# Design review: a nanobody against a Eubacteriales 3'-5' exonuclease

Target exonuclease: MLESLFQTYDSVIVLDTETTGVNCKSDEIIELGFLRLDRAGERTEEDYLIRLSPGRRLPPVITQLTGIREDELFQNGVEKDVAAEAFVRSLAGEKPLVCAYNAQFDLCFLFYFLHRLGCDGVLQKAQFLDIMAIYKDRRDYPHKLCNAVESYGVDGVNSHRAVDDVNAALEVLLAMERERGDIERYINLFGYNPKYGPPKPQIGSVRYEPQPYQRQKLLYE

Starting nanobody, numbered sequentially along the chain: QVQLVESGGGLVQAGGSLRLSCAASGFIFSIVTLHWYRQAPGKEREWVAAIEAKGDDTHYADSVKGRFTISRDNAKNTVYLQMNSLKPEDTAVYYCNVDWVYHATLSLQYWGQGTQVTVSS

In silico complex, binder last:
Amino acid sequence: MLESLFQTYDSVIVLDTETTGVNCKSDEIIELGFLRLDRAGERTEEDYLIRLSPGRRLPPVITQLTGIREDELFQNGVEKDVAAEAFVRSLAGEKPLVCAYNAQFDLCFLFYFLHRLGCDGVLQKAQFLDIMAIYKDRRDYPHKLCNAVESYGVDGVNSHRAVDDVNAALEVLLAMERERGDIERYINLFGYNPKYGPPKPQIGSVRYEPQPYQRQKLLYE
Amino acid sequence: QVQLVESGGGLVQAGGSLRLSCAASGFIFSIVTLHWYRQAPGKEREWVAAIEAKGDDTHYADSVKGRFTISRDNAKNTVYLQMNSLKPEDTAVYYCNVDWVYHATLSLQYWGQGTQVTVSS
């Protein structure tokens, strides 16, 4: 299971976030879920609802979109530094690989979340993999995680927890590795829709290439 | 409260046409991509068509390209599927579905109850 990756990386982290909006600089993470798989085969999973900053409100549209209510953030959410410390601990070792499904979104939120707490420097040792970029090269639109789950016949997601999406994303990644042994070619290589242009901001270690819906070549070609 | 209600299904002969509707409420219609899916007996749910929130761009599964047309009426919070040149293999329950443009991994999904389409040979 991901054995070729563990020749290079100490750990593989798969993460997912829910947020108050789309602007990674001004909006906040309200749920952070992640798993860590290490070279020894140990697997840990964590999921945190995260309290809003003082004076912030959860826009009602976010509850409509995510099912997360403001009252449960107050009742069940942890302070930001608690979630950040747990995530920083998951990056232990020399070479973590950090994965997400649509990773540009989650990583930009994660960067500013850690930056506000003064601990974004931990990301400097990580390399990044967008699981969705692989899936876009393998299958036609649509490309949501649920479409990939159905396409590969892996375990579906029926809960409101980010960590369940994380587990589903891992199962999709494993299925794609079994289908074709080129997933490492996508490390630090993200696709974008040329209709909307490359993302802003960009992650400095990541190369961005257009990935149109009508695929003529693989993203790394 | 998010609600999706499909209608317009029925029994039709091969080569015929149907127009499905999905009335939506409880969310901001202008920020979502809307989809049609279908599920034939004993088969997995299959994506059919999508219409994006921005620009009204449309996408179709290869099996329906040129025969099906998706459209939306934002004033009525309704998405439509015009199905022409129907084939027996189009027989399925058709569902509409909402997709947030920034939530590729959102586990909470809103589905309608579905509407049955039966195409006789």
């Amino acid at each position: 299971m991901l054995e070729s990756l563990f020749q290079t990386y100490d750990s593989v982290i798969v993460l997912d976030t829910e947020t108050t909006g789309v602007n990674c600089k001004s909006d906040e993470i309200i749920e952070l879920g992640f798993l860590r798989l290490d070279r020894a085969g140990e697997r840990t999973e964590e999921d945190y609802l995260i309290r809003l900053s003082p004076g912030r409100r959860l826009p009602p549209v976010i509850t409509q979109l995510t099912g997360i209510r403001e009252d449960e953030l107050f009742q069940n959410g942890v302070e930001k530094d608690v979630a950040a410390e747990a995530f920083v601990r998951s990056l232990a070792g020399e070479k973590p690989l950090v994965c997400a499904y649509n990773a540009q979104f989650d990583l930009c939120f994660l960067f500013y979340f850690l930056h506000r707490l003064g601990c974004d420097g931990v990301l400097q040792k990580a390399q990044f993999l967008d699981i969705m970029a692989i899936y876009k090269d393998r299958r036609d639109y649509p490309h949501k995680l649920c479409n990939a789950v159905e396409s590969y016949g892996v375990d579906g997601v029926n809960s409101h927890r980010a960590v369940d999406d994380v587990n589903a994303a891992l199962e999709v990644l494993l299925a794609m590795e079994r289908e074709r042994g080129d997933i490492e070619r996508y490390i630090n290589l993200f696709g974008y829709n040329p209709k909307y242009g490359p993302p802003k901001p960009q992650i400095g270690s990541v190369r961005y290439e257009p990935q149109p819906y009508q695929r003529q070549k693989l993203l790394y070609e | 409260q998010v609600q999706l209600v499909e209608s317009g299904g029925g029994l039709v002969q091969a080569g015929g046409s149907l127009r499905l509707s999905c009335a939506a409420s409880g969310f901001i219609f202008s920020i979502v991509t809307l989809h049609w899916y279908r599920q034939a007996p004993g088969k997995e749910r299959e994506w059919v068509a999508a219409i994006e929130a921005k620009g009204d761009d449309t996408h179709y599964a290869d099996s329906v390209k040129g025969r099906f047309t998706i459209s939306r009426d934002n004033a009525k919070n309704t998405v439509y599927l015009q199905m022409n040149s129907l084939k027996p293999e189009d027989t399925a329950v058709y569902y509409c579905n909402v997709d947030w443009v920034y939530h590729a991994t959102l586990s909470l999904q809103y589905w309608g109850q579905g509407t049955q389409v039966t195409v006789s040979s």

All structures and substitution effects were inferred from computational predictions, not measured.

## 1. Y102W

The predicted effect of Y102W on binding was negligible. In the binder's CDR3, Tyr102 lay against target Val22, Leu65 and Phe105, and tryptophan met the same residues. This hydrophobic patch appeared to accept either aromatic ring. The starting design remained the parent sequence.

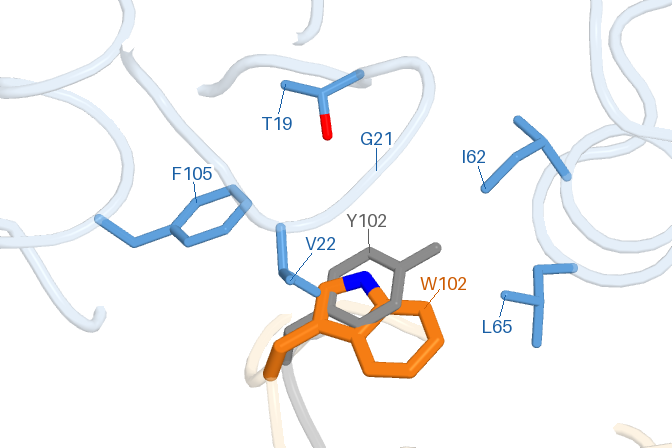
Y102W near target Val22, Leu65 and Phe105, with the old side chain gray, the new one orange and target residues blue. Each close-up shows one of several predicted models, with close polar atoms joined by dashes; a bond that most other predictions lack is treated as absent in the text.

## 2. S107D

In predicted affinity, the S107D mutant came out even with the parent sequence. Ser107 in CDR3 had hydrogen-bonded to the backbone of target Ser159, whereas aspartate only grazed target Cys146, Asn158 and His160. Binder Trp100 meanwhile gained contact with target Gly21 and Val22, so the lost bond may have been either unimportant or offset. The substitution was not kept.

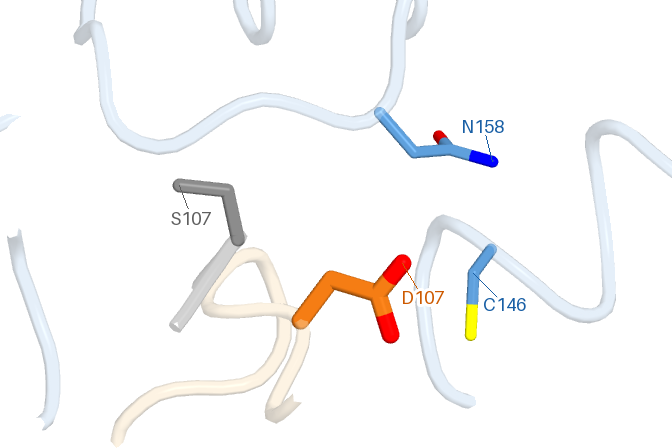
S107D near target Cys146 and Asn158, with the old binder overlaid on the new pose.

## 3. L106G and S107R

With L106G and S107R in CDR3, modelled affinity rose. Gly106 gave up the leucine's contact with target Leu65. Arg107 reached much further than serine, forming a salt bridge with target Glu31, hydrogen-bonding to the backbones of Thr66 and His160, and lying against Glu18, Thr66 and Ile68. Binder Leu108 and Tyr110 also gained contacts with target Thr66 and Gln64, respectively.

A long cationic side chain plausibly suited this acidic area, and glycine may have let the loop adjust, but neither substitution was tested alone. Both entered the parent sequence.

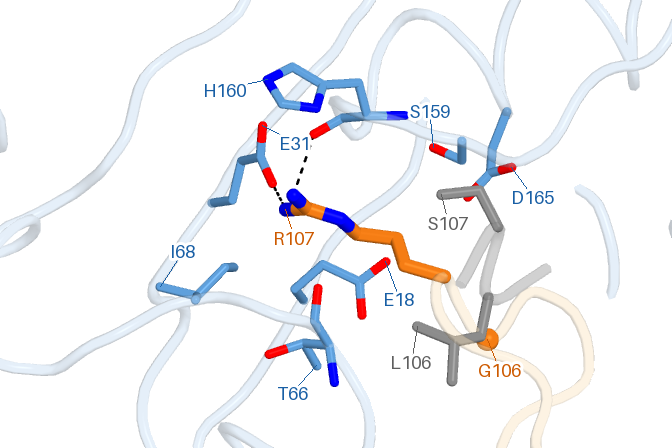
L106G and S107R with target Glu18, Glu31, Thr66, Ile68 and His160.

## 4. D57N

The D57N mutant was predicted to bind far less tightly than the parent sequence. Asp57 in CDR2 had formed a salt bridge with target Lys195. Asparagine has a similar size but no charge, which suggested that the negative charge mattered here. The mutant could not be placed reliably on the target, so its contacts were unknown, and it was dropped.

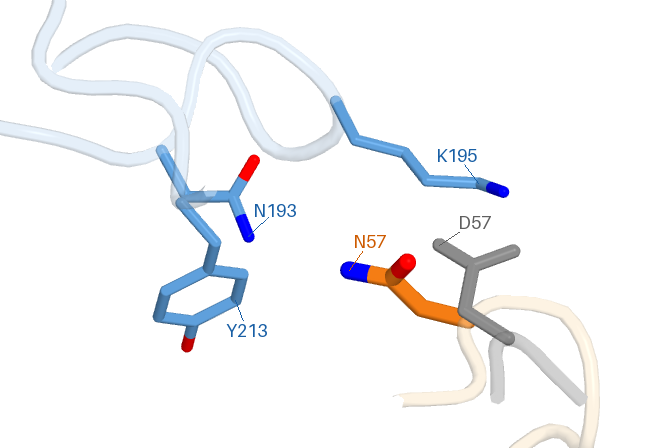
D57N with target Asn193, Lys195 and Tyr213.

## 5. K54R and D99Y

With K54R and D99Y present, the binder's predicted hold loosened sharply. Lys54 in CDR2 had rested against target Tyr196 and hydrogen-bonded to it through its own backbone, while Asp99 in CDR3 had formed a salt bridge with target Lys144. Arginine conserved a charge, whereas tyrosine replaced one with a bulky ring, making D99Y the likelier cause on chemical grounds. No dependable pose emerged, however, and the two effects could not be separated. Neither substitution was retained.

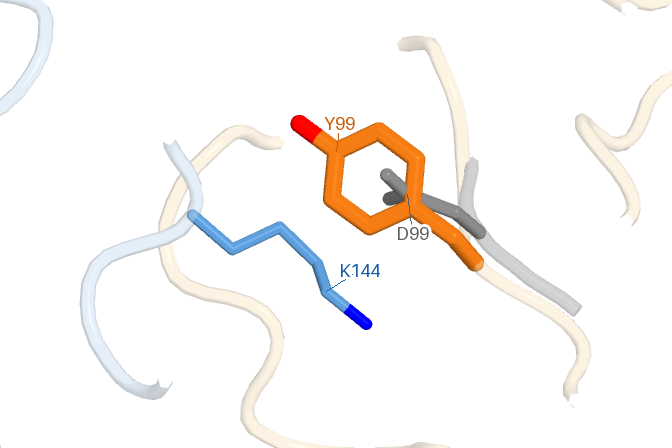
D99Y beside target Lys144.

## 6. G26Q and D99F

Together, G26Q and D99F weakened the modelled interaction. Position 26 in CDR1 only brushed target Gln64, whether as glycine or glutamine. Binder Phe99 lay against target Lys144 and Cys146 but could not reproduce the aspartate's salt bridge. Elsewhere, binder Glu52 gained a hydrogen bond to target Tyr141, and binder Thr105 lost contact with target Tyr101. Nonpolar contact may have been a poor exchange for the charge pair, although G26Q could also have contributed. The parent sequence stood.

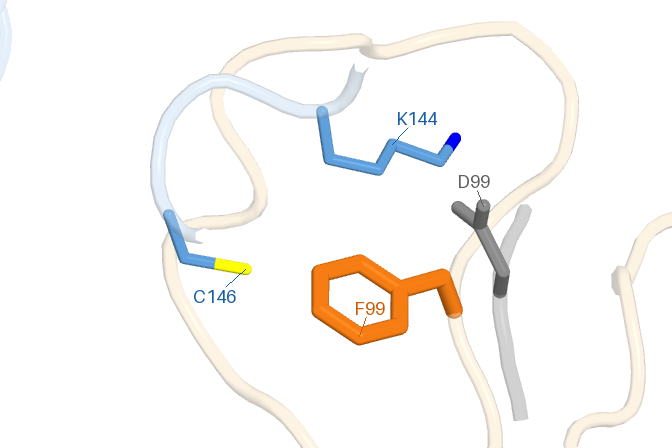
D99F with target Lys144 and Cys146.

## 7. D99E and R107S

The computed effect of D99E with R107S was unfavorable. Binder Glu99 kept its charge and still touched target Lys144, but the salt bridge disappeared, perhaps because the longer side chain misplaced the carboxylate. Returning binder position 107 to serine removed the bridge to target Glu31 and the bonds to the target backbone, leaving only glancing contact with Thr66, Asn158 and Asp165. Either loss could have explained the decline, and both substitutions were discarded.

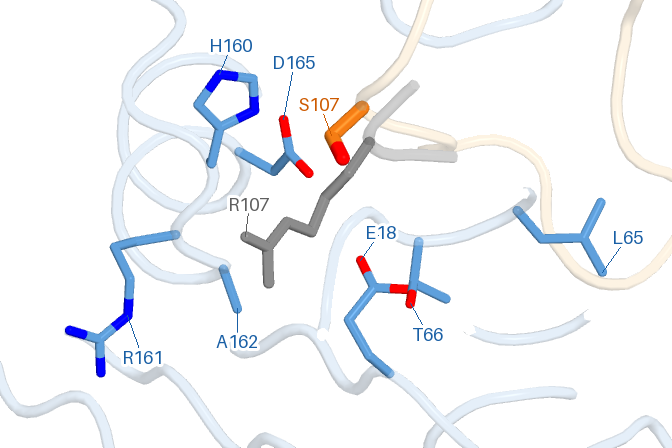
R107S with target Glu18, Thr66, His160 and Asp165.

## 8. W100M

Set against the parent sequence, the W100M mutant came out far behind in predicted affinity. Trp100 in CDR3 had covered target Val22, Ile62 and Leu65. Methionine is also hydrophobic, but its slim, flexible chain probably could not replace the broad indole ring on this surface. The mutant's placement was too uncertain to check that explanation. Trp100 stayed.

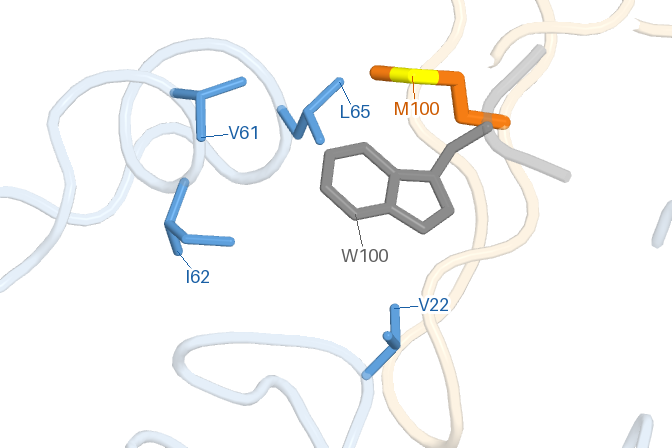
W100M overlaid on the earlier design's pose, with target Val22, Val61, Ile62 and Leu65.

## 9. K54V and G55Q

When CDR2 was modified by K54V and G55Q, predicted affinity fell steeply. Val54 made no consistent target contact, losing both the packing and the backbone hydrogen bond that Lys54 had made with target Tyr196. Binder Gln55 now leaned on that tyrosine, where glycine had only skimmed target Lys195, and binder Thr105 lost contact with target Tyr101. Adding a branched residue while removing a glycine may have strained the CDR2 turn, but the individual contributions were unresolved. The pair was not carried forward.

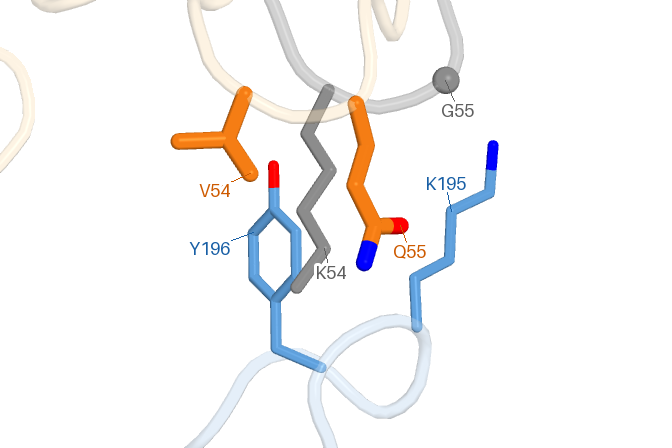
K54V and G55Q with target Lys195 and Tyr196.

## 10. H103K

The H103K mutant was predicted to bind more tightly than the parent sequence. His103 in CDR3 had contacted target Glu18 and Phe105 and hydrogen-bonded to the backbone of Thr17. Lysine preserved that bond and formed salt bridges with target Asp16 and Glu18, while binder Tyr102 gained contact with target Leu65. A flexible, fully charged amine probably complemented the two carboxylates better than a largely neutral imidazole. H103K joined L106G and S107R in the parent sequence.

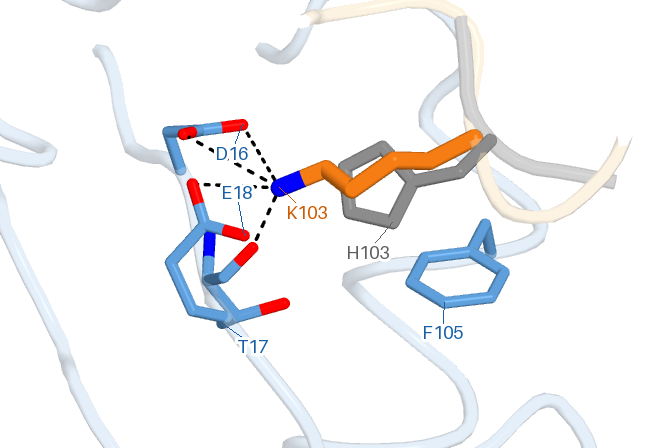
H103K with target Asp16, Thr17, Glu18 and Phe105.

## 11. D99Y and Y102H

Once D99Y and Y102H were introduced into CDR3, the modelled hold on the target loosened greatly. Asp99 had paired with target Lys144, and binder Tyr102 had sat on target Val22, Leu65 and Phe105. The mutant yielded no trustworthy pose. Losing the charge, offering a smaller polar ring to a hydrophobic patch, or both could have been responsible. The parent sequence was unchanged.

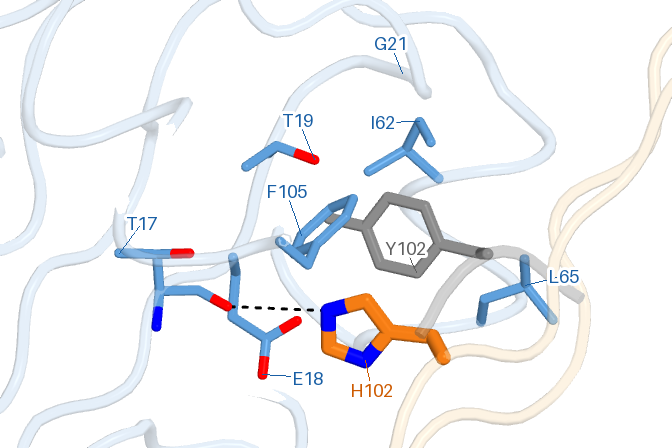
Y102H with target Glu18, Ile62, Leu65 and Phe105.

## 12. T105I and L108N

The combination of T105I and L108N in CDR3 weakened the predicted interaction. Ile105 kept the threonine's contacts with target Asp16, Tyr101, Leu145 and Asp165, but had no hydroxyl to bond with Asp16. Binder Leu108 had lain along target Leu65, Thr66 and Gly67, with a main-chain hydrogen bond to Leu65. Asparagine still touched Leu65 but bonded to the backbone of target Gln64 instead. The bridge from binder Asp99 to target Lys144 was also lost.

Each substitution plausibly had a polarity ill suited to its site, though their costs could not be told apart. Neither was kept.

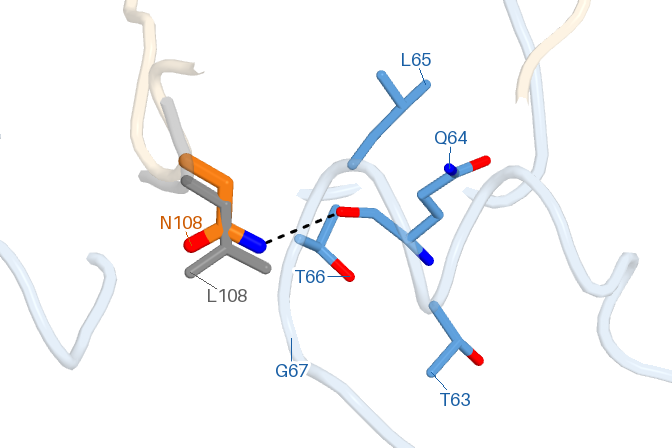
L108N with target Gln64, Leu65, Thr66 and Gly67.

## 13. D57E

D57E had essentially no effect on computed binding. In CDR2, Glu57 exchanged the salt bridge with target Lys195 for hydrogen bonds to target Asn193 and Tyr196. Neighboring binder Asp56 gained hydrogen bonds to target Lys195 and Tyr196, while in CDR3 Asp99 lost its salt bridge and Leu108 its main-chain bond. The gains and losses apparently balanced. Taken with D57N, this suggested that an acidic residue here mattered more than one particular pairing. The parent sequence retained Asp57.

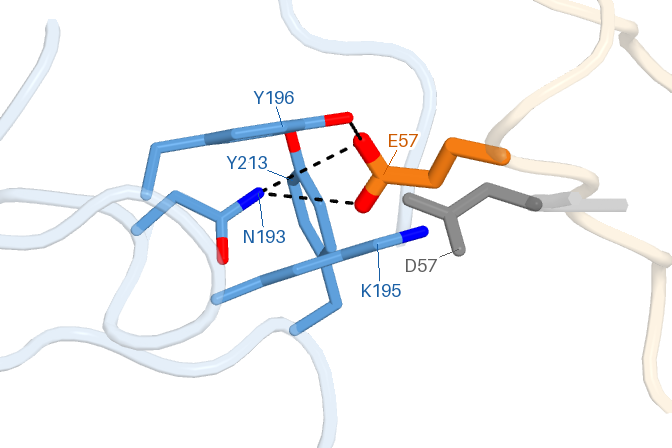
D57E with target Asn193, Lys195, Tyr196 and Tyr213.

## 14. Y102W

Made on the parent sequence carrying L106G, S107R and H103K, the Y102W mutant came out ahead in predicted affinity. Binder Tyr102 had contacted target Val22, Leu65 and Phe105, whereas tryptophan retained only Val22. Binder Arg107 gained packing against target His160. These contacts did not clearly explain the gain. Because the same substitution had been neutral in the starting design, its value seemed to depend on the altered CDR3 around it. It was kept.

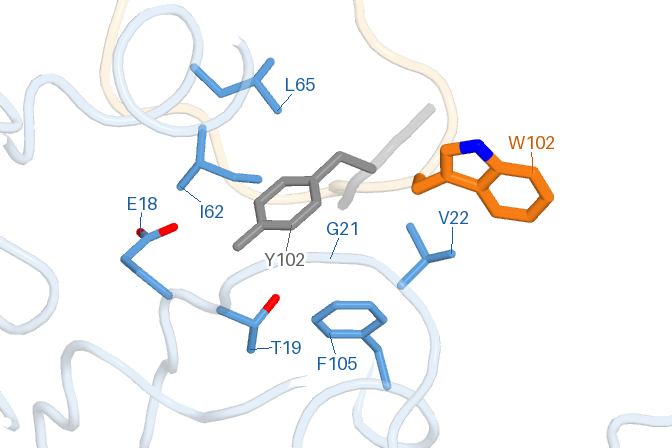
Y102W with target Glu18, Val22, Ile62, Leu65 and Phe105.

## The resulting design and what the predictions favored

The best design combined Y102W, H103K, L106G and S107R. It was predicted to bind far better than the starting nanobody, with moderate confidence in the modelled interface.

Final sequence: QVQLVESGGGLVQAGGSLRLSCAASGFIFSIVTLHWYRQAPGKEREWVAAIEAKGDDTHYADSVKGRFTISRDNAKNTVYLQMNSLKPEDTAVYYCNVDWVWKATGRLQYWGQGTQVTVSS

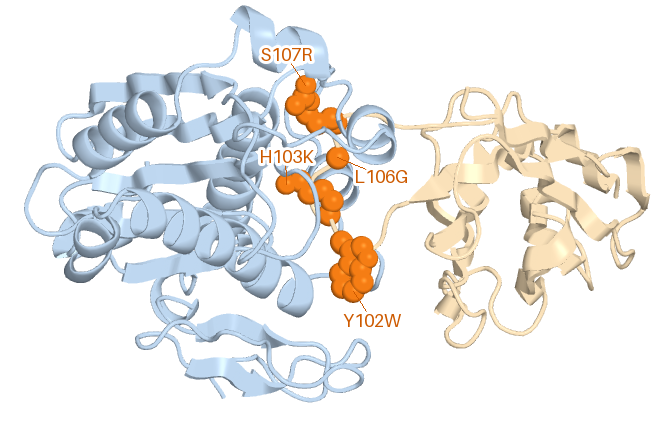
The whole final complex, with the target pale blue, the binder pale orange and side chains that differ from the start as orange spheres.

The predictions favored a CDR3 that brought long cationic side chains to the target's acidic residues: Lys103 for target Asp16 and Glu18, and Arg107, introduced alongside Gly106, for target Glu31. They also favored large aromatics, binder Trp100 and Trp102, over target Leu65 and Val22. The preferred loop kept a short acid at position 99 facing target Lys144, a hydroxyl at 105 for target Asp16, and leucine at 108 along target Leu65 to Gly67, although these positions were changed only in double mutants.

In CDR2, the predictions favored an acid at position 57 near target Lys195, with Lys54 and Gly55 left in place. Binder His35, Trp47, Ala50 and His59 surrounded target Tyr141, and binder Ala104 made a main-chain bond to target Leu145, but none of these was varied.

The predictions argued most directly against neutralizing binder position 57 and replacing Trp100 with a slimmer side chain. Every mutant that replaced Asp99 also fared worse, always alongside a second substitution.